# Designing a minibinder for a DUF7079 domain-containing protein

The target is a DUF7079 domain-containing protein from Bacteroidota, and the sequence used may be a single domain of it. The binder is a 70-residue minibinder with three helices.

Target sequence: MIPSVNIKERTPIWIALSDFYLDTELQDSDFRYIAKTILESPYTFDEIKSINKYEVFPVLQSNLMQPAGEWAGFNEKILIKAITDHLAARNRINTMMISISYARYGWMQEDYWERLEKMYTQMKKDQK

Starting binder: PKRSDFLRNWIRVKKKYREALEEPKGEKRKKKLKKVIKDLLQLIKDFIKFNGFIFKIILKVIKEALKQIQ

This is the structural model for those sequences.
């Protein structure tokens, strides 16, 4: 019923990606932290993009769409519950609606993804 | 305006809105809010440009509503 998601492994990624939805401008230190979290995870960067699109975006995009959204950080327990509730209710129809919504709004984050990928790539090279 | 700047501009306009609401009710606050509305209308135009046709209708409705306020 619920997809086989390892919540322990996923939780740091959900929290890190939630920063993309804060009503504040992100700084280089934020991208460095997010990139570090990704590098410490078992996920590829493409998997991180998918986790954002299908797991974080549908839950948090509305924070960017309101006049005064959360700016300091999302409550972790509330975030995890919102995402897991969303995943438990997932079906083919709402997955399709997520893809349509992401095509409509996902480009808003393209600067963030460009900056994150640059930071991730550099930090990955530095591990050698 | 670049598409990649949209989110930053949106966040900055929302900050201007919150700062305008900190101003005591009066003409100065009204001036700040009118500036915010102008900036929001420009952001809607940019959003429509980056997403195509769907948001042209929303912009039309906003323009008509502003006429009814006057």
């Amino acid at each position: 019923m619920i997809p086989s998601v390892n919540i322990k492994e996923r939780t740091p990624i959900w929290i890190a990606l939630s920063d993309f939805y804060l009503d504040t401008e992100l700084q280089d230190s934020d991208f460095r932290y997010i990139a570090k979290t990704i590098l410490e995870s078992p996920y590829t960067f493409d998997e991180i993009k998918s986790i954002n699109k299908y797991e974080v975006f549908p839950v948090l995009q509305s924070n960017l769409m309101q006049p005064a959204g959360e700016w300091a950080g999302f409550n972790e327990k509330i975030l995890i519950k919102a995402i897991t509730d969303h995943l438990a209710a997932r079906n083919r129809i709402n997955t399709m609606m997520i893809s349509i919504s992401y095509a409509r709004y996902g480009w808003m984050q393209e600067d963030y993804w460009e900056r994150l990928e640059k930071m991730y790539t550099q930090m990955k090279k530095d591990q050698k | 305006p670049k598409r990649s700047d949209f989110l930053r501009n949106w966040i900055r306009v929302k900050k201007k809105y919150r700062e305008a609401l900190e101003e005591p009710k009066g003409e100065k606050r009204k001036k700040k809010l009118k500036k915010v509305i102008k900036d929001l209308l420009q952001l809607i135009k940019d959003f429509i440009k980056f997403n195509g046709f769907i948001f042209k209708i929303i912009l039309k409705v906003i323009k008509e509503a502003l006429k009814q306020i006057q």

The target's site combines loop residues (L22 to E25, Q66 to A68, and W71) with helical ones (L64, M65, R104, Y105, W107, M108 and E110 to Y112). It offers acidic side chains, exposed backbone and hydrophobic surface.

All structures and binding effects here are computed, and none has been measured. Each trial mutates the baseline, the best design so far, and is compared with it. Target residues are marked as such, and all others belong to the binder.

## Trial 1: F6W and F47V

F6 in helix 1 rests on target W107 and M108, and F47 in helix 2 on target Y105 and W107. What happens when one grows and the other shrinks?

Result: Predicted binding is about the same, so the baseline stays. Both new residues touch only target W107, while I57 gains target M65 and V61 gains target P67. These gains may offset the losses.

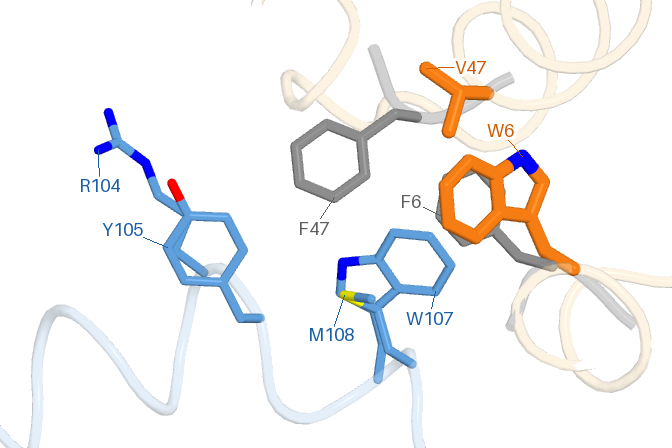
F6W and F47V near target Y105, W107 and M108, with old side chains gray, new ones orange and target residues blue. Throughout, dashed lines are the polar contacts of just the one model drawn; only those that persist from model to model count as bonds in the text.

## Trial 2: S4P and K32E

S4 in helix 1 touches target E110, while K32 in helix 2 has no lasting contact. How do proline and glutamate fare here?

Result: Predicted binding hardly changes, and the baseline stays. Neither new residue engages the target, and F47 and F50 lose their contacts, but R8 gains a salt bridge to target E25. The contact made by S4 seems dispensable.

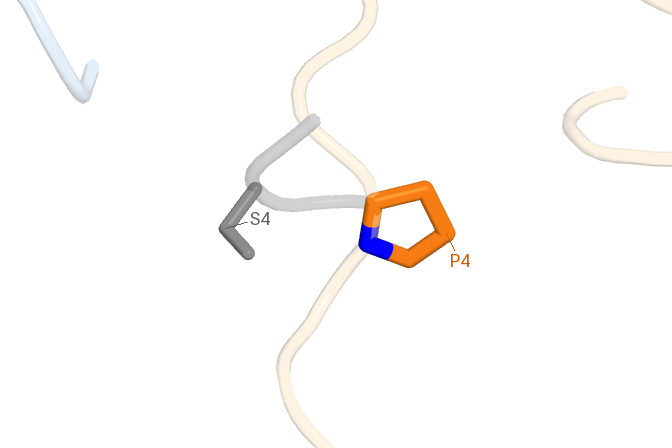
S4P with the old binder overlaid on the new pose and no target residue close enough to draw.

## Trial 3: R8E and F50V

R8 in helix 1 lies against target E25, and F50 in helix 2 against target W107. What follows from reversing a charge and removing a ring?

Result: Predicted binding is much weaker, with no reliable bound arrangement. Glutamate may repel target E25, and valine offers less hydrophobic surface, but the effects cannot be separated.

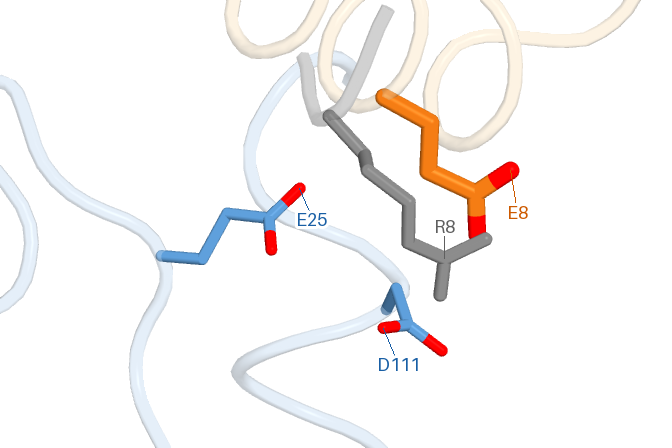
R8E overlaid on the baseline pose, near target E25 and D111.

## Trial 4: R3F and R8K

R3 in helix 1 touches target W107 and forms a salt bridge with target E110. R8 touches target E25. What do phenylalanine and lysine do in their places?

Result: The binder cannot be placed with confidence, and predicted binding is much weaker. Lysine keeps the charge at position 8, though arginine's broader tip may matter. The cause is unresolved.

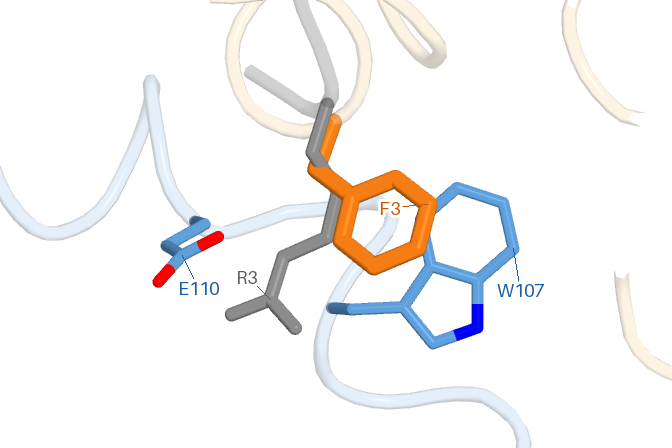
R3F near target W107 and E110.

## Trial 5: I11L and I54V

I11 in helix 1 touches target T24, while I54 in helix 3 makes no persistent contact. What comes of reshaping these aliphatic side chains?

Result: Predicted binding is much stronger, and this design becomes the baseline. L11 meets target D23, and V54 reaches target W107. K14 moves against target D23 and away from target P67. R18 hydrogen-bonds to the backbone of target D23 and touches target W71, while F47 leaves the interface. The binder probably seats better against the acidic loop, though neither mutation can take sole credit.

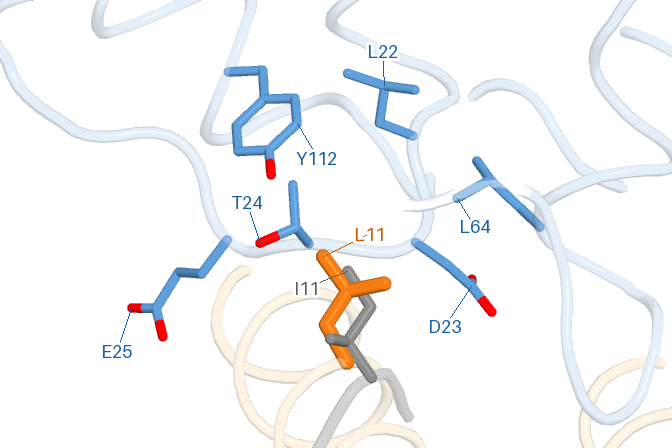
I11L among target D23, T24, L64 and Y112.

## Trial 6: K14R and R18H

K14 in helix 1 forms a salt bridge with target D23 and hydrogen-bonds to the backbone of target L64 and Q66. R18, a turn along, contacts target D23 and W71. How do other hydrogen-bond donors compare?

Result: Predicted binding is weaker. R14 keeps the salt bridge but bonds to the backbone of target N63, Q66 and P67. H18 bonds to target D23 and the backbone of target G69. These plentiful contacts do not explain the decline.

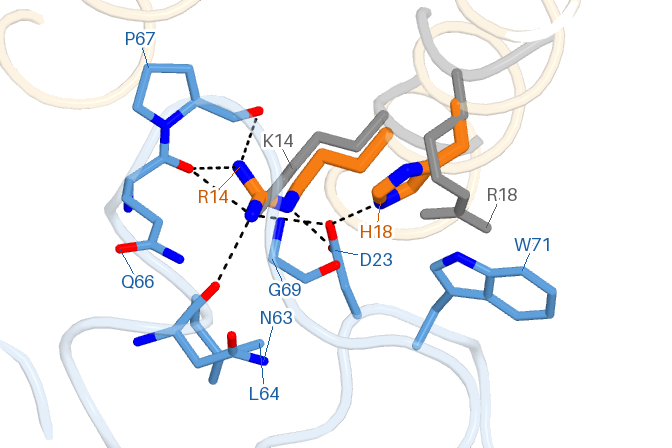
K14R and R18H near target D23, Q66, P67 and W71.

## Trial 7: L11Y and K14Q

L11 and K14 both sit against target D23. What is the effect of a ring at one position and a neutral amide at the other?

Result: Predicted binding is much weaker, and no clear binding mode emerges. Glutamine cannot form the salt bridge, and tyrosine may crowd the loop.

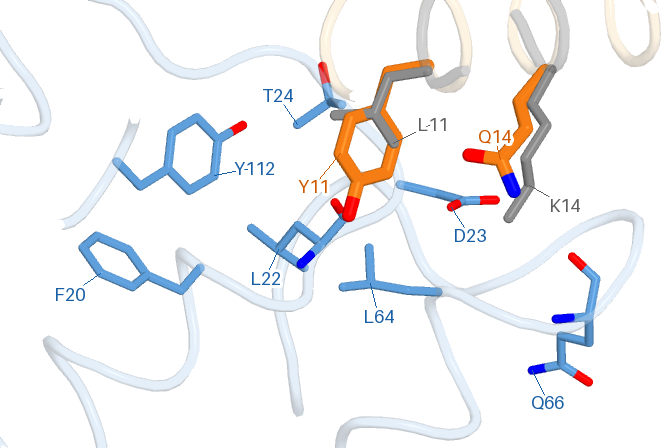
L11Y and K14Q overlaid on the baseline pose, near target D23, T24 and L64.

## Trial 8: R3K and F53Y

R3 contacts target W107 and E110, and F53 in helix 3 rests on target R104 and Y105. How does the interface respond to close chemical relatives?

Result: The pair gives much weaker predicted binding. K3 keeps only target W107, and Y53 hydrogen-bonds to target R104 but leaves target Y105. S4 loses target E110, and N51 loses its bond to the backbone of target R104. The added hydroxyl may shift this edge of the interface.

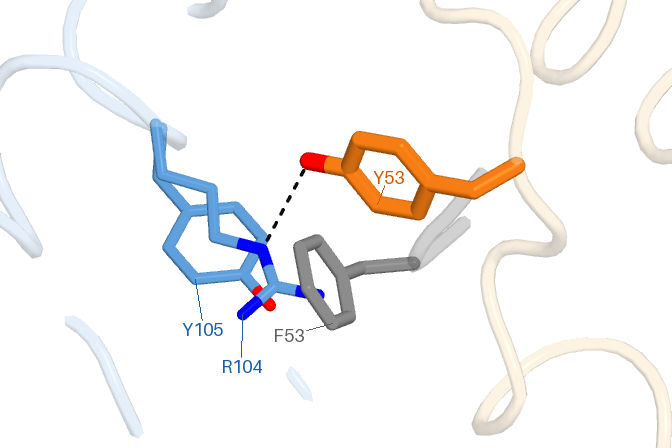
F53Y near target R104 and Y105, with the old binder overlaid on the new pose.

## Trial 9: K14V and R18V

K14 and R18 both make polar contacts with target D23. What happens with valine at both positions?

Result: Predicted binding is much weaker, with the binder's placement uncertain. Valine is short and has no side-chain donor, so it probably leaves the acidic loop without partners.

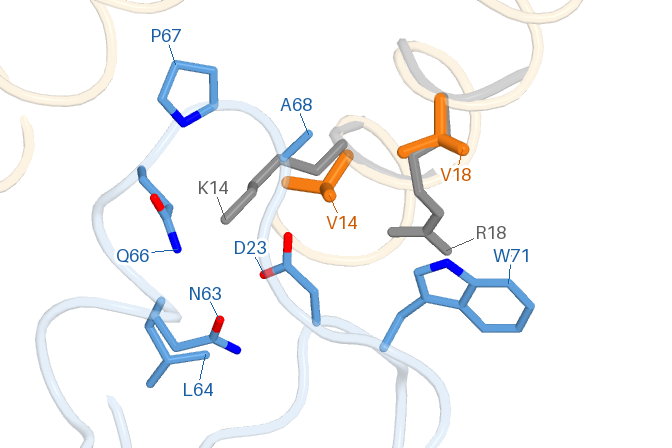
K14V and R18V overlaid on the baseline pose, near target D23, Q66 and W71.

## Trial 10: L11T and Y17K

L11 touches target D23, and Y17 in helix 1 lies on target P67. What do threonine and lysine bring?

Result: No dependable complex is modelled, and predicted binding is much weaker. Threonine is smaller than leucine and less suited to helices, while lysine lacks a flat ring to set against proline. Either change could matter.

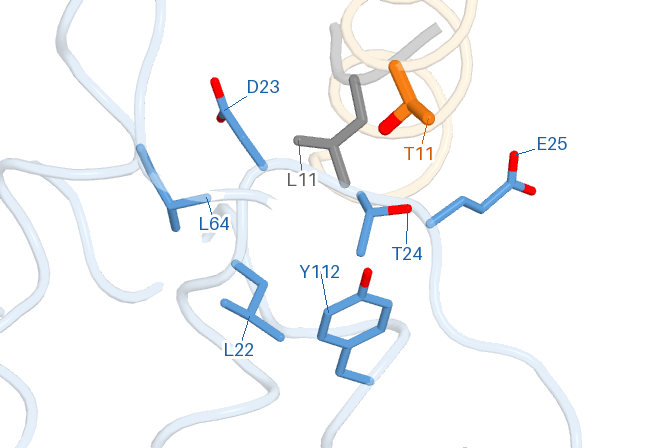
L11T overlaid on the baseline pose, near target D23, T24 and L64.

## Trial 11: R18M and I57T

R18 contacts target W71 and the backbone of target D23, and I57 in helix 3 touches target M65. What if the first becomes nonpolar and the second polar?

Result: Predicted binding is much weaker, without a settled orientation. Methionine cannot donate arginine's hydrogen bond, and threonine probably suits target M65 less well.

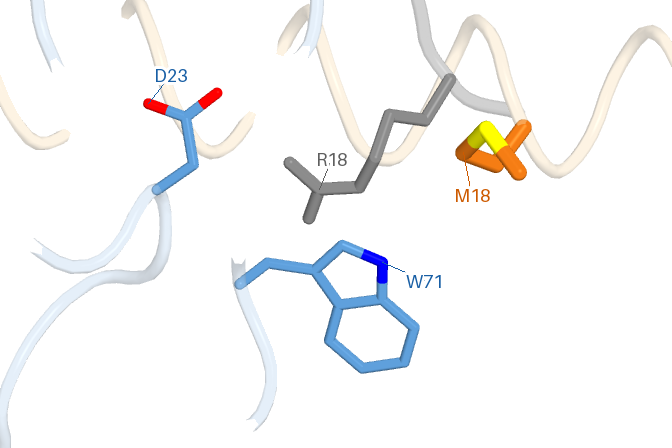
R18M overlaid on the baseline pose, near target D23 and W71.

## Trial 12: L11I and N51D

L11 touches target D23. N51, in a loop, touches target W107 and hydrogen-bonds to the backbone of target R104. How do these similarly sized replacements fare?

Result: Here predicted binding is weaker. I11 touches target D23 and T24, and D51 keeps target W107 but loses the hydrogen bond. The decline fits a preference for leucine at position 11, although the new negative charge may contribute.

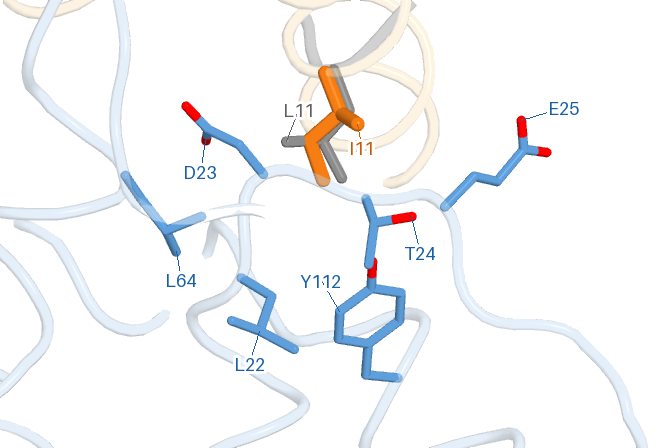
L11I near target D23, T24 and L64.

## Trial 13: R3P and W10L

R3 contacts target W107 and E110, while W10 in helix 1 hydrogen-bonds to the backbone of target L64. What do proline and leucine change?

Result: Predicted binding is much weaker, and the bound geometry is unclear. Leucine lacks tryptophan's ring and donor, a plausible cause, though proline also removes a long side chain.

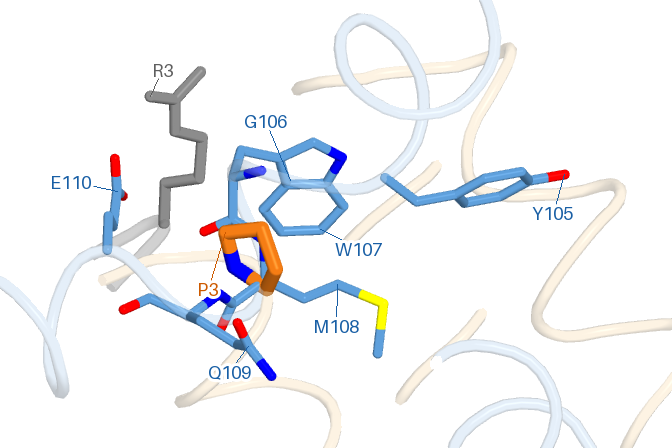
R3P overlaid on the baseline pose, near target W107 and E110.

## Trial 14: F6Y and K14Y

F6 rests on target W107 and M108, and K14 links target D23 to the backbone of target L64 and Q66. What does tyrosine do at both sites?

Result: The design has much weaker predicted binding and no trustworthy placement. Y14 gives up the positive charge, and Y6 may put a hydroxyl against hydrophobic surface.

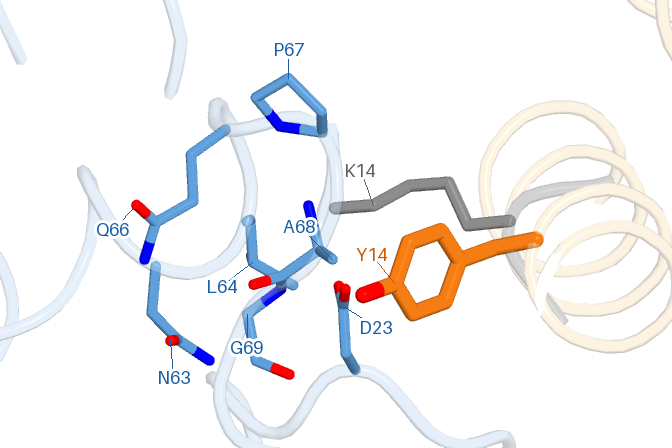
K14Y overlaid on the baseline pose, near target D23, L64 and Q66.

## Trial 15: S4E and R12F

S4 touches target E110 and hydrogen-bonds to it through the backbone. R12 in helix 1 forms a salt bridge with target E25. What follows from adding an acid and removing a base?

Result: Predicted binding is weaker. E4 sits near the similarly charged target E110 and E114, F12 has no lasting contact, and R18 loses its bond to target D23. Poorer charge matching is a likely reason.

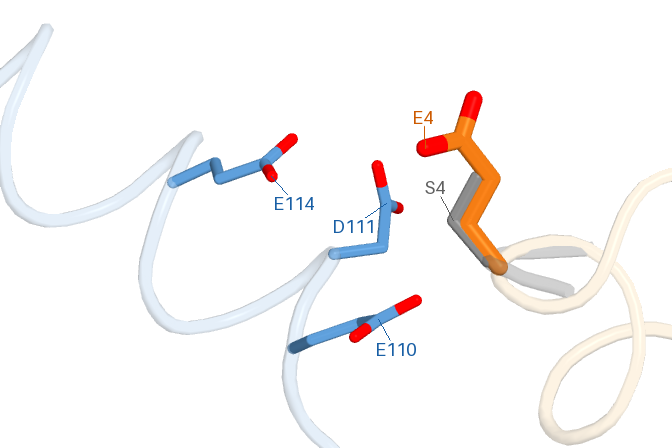
S4E near target E110, D111 and E114.

## Trial 16: F6Y and L7M

F6 touches target W107 and M108. Its neighbour L7 nestles among target L64, M108, Q109 and Y112. How does this patch respond to tyrosine and methionine?

Result: Predicted binding is much weaker. Y6 keeps only target W107, M7 keeps only target L64 and M108, and K14 loses its bond to target L64. The hydrophobic fit probably loosens.

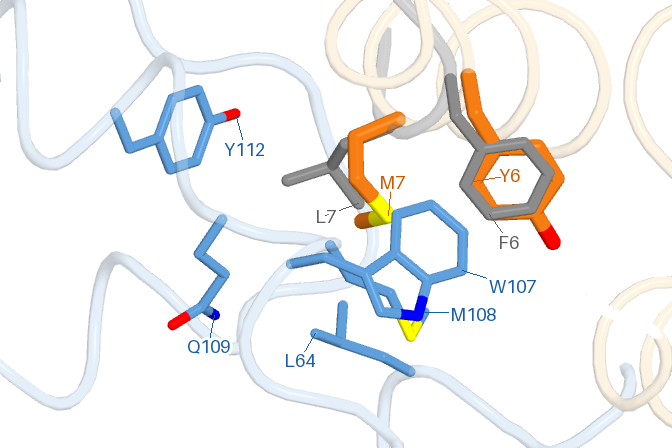
L7M and F6Y near target L64, W107, M108 and Y112.

## Trial 17: R3P and I57P

R3 contacts target W107 and E110, and I57 touches target M65. What does proline do in each helix?

Result: Predicted binding is weaker. P3 only grazes target W107 and S4 loses target E110, while P57 still touches target M65, though it may strain helix 3. A defined complex survives with R3P, suggesting that W10L contributes to the larger loss in trial 13.

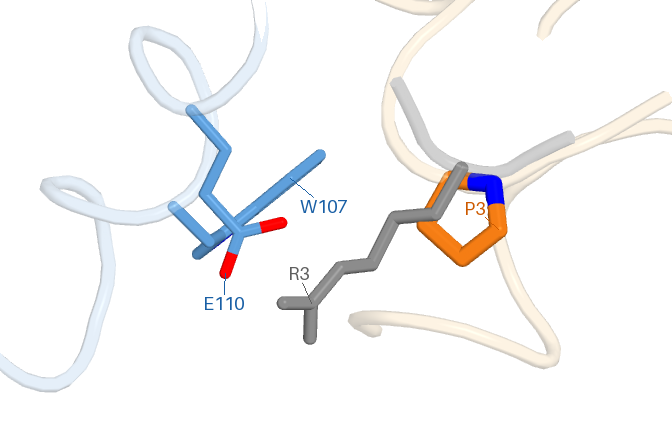
R3P near target W107 and E110.

## Trial 18: K14L and R18M

K14 and R18 supply polar contacts to target D23, and K14 also to the backbone of target L64 and Q66. How do longer nonpolar side chains compare?

Result: Once more predicted binding is much weaker, with no well-defined complex. Together with trial 9, this suggests that hydrophobic bulk cannot replace charge and hydrogen bonding here.

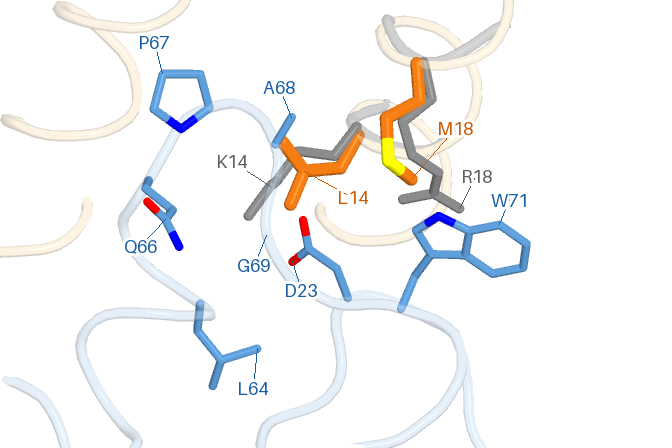
K14L and R18M overlaid on the baseline pose, near target D23, Q66 and W71.

## Trial 19: R3E and W10Y

R3 touches target W107 and pairs with target E110, while W10 bonds to the backbone of target L64. What comes of a charge reversal and a different ring?

Result: Predicted binding is stronger, making this the new baseline. Y10 keeps the backbone bond, and E3 still touches target W107 despite lying near the acidic target E110. L11 gains target T24, K14 gains target P67 and I57 gains target Y105, while S4 and N51 lose hydrogen bonds. Tyrosine may allow a closer fit, but neither mutation is tested alone. The salt bridge at position 3 appears unnecessary.

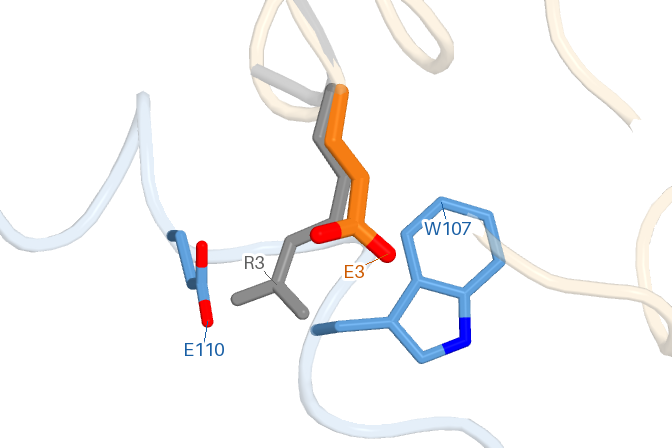
R3E near target W107 and E110.

## The final design

The best design comes from trial 19 and carries R3E, W10Y, I11L and I54V. Its predicted binding is much stronger than the starting binder's, and its interface is modelled with confidence.

Final binder: PKESDFLRNYLRVKKKYREALEEPKGEKRKKKLKKVIKDLLQLIKDFIKFNGFVFKIILKVIKEALKQIQ

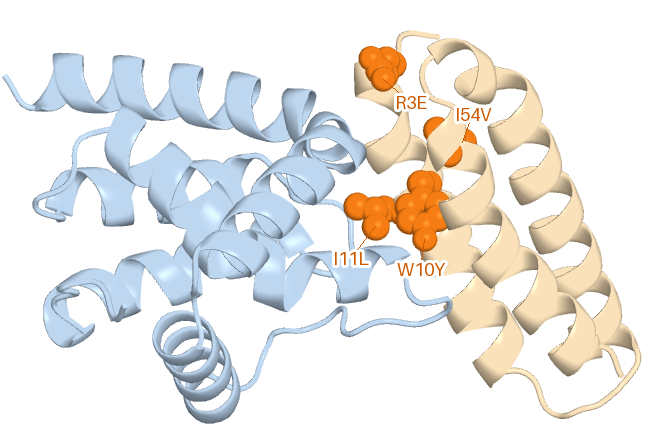
The whole final complex, with the target pale blue, the binder pale orange and side chains that differ from the start as orange spheres.

## What this target wants

Because mutations come in pairs, preferences at single positions are inferences. The predictions favor a helix 1 that presents positive side chains to the acidic loop: K14 and R18 at target D23, and R8 and R12 at target E25. They also favor an aromatic donor at position 10 for the backbone of target L64, and leucine at position 11 against target D23 and T24.

Hydrophobic contacts complete the interface. F6 and L7 cover target W107, M108 and Y112, and Y17 lies on target P67. From helix 3, F53, V54 and I57 meet target Y105, W107 and M65. Position 3 can be acidic while keeping its contact with target W107, and F47 need not touch the target.

The predictions disfavor uncharged residues at positions 14 and 18, tyrosine at position 6, and tyrosine or threonine at position 11. Designs with glutamate at position 4 or 8 also fare poorly. Even conservative swaps need checking, since added hydrogen bonds can accompany weaker predicted binding.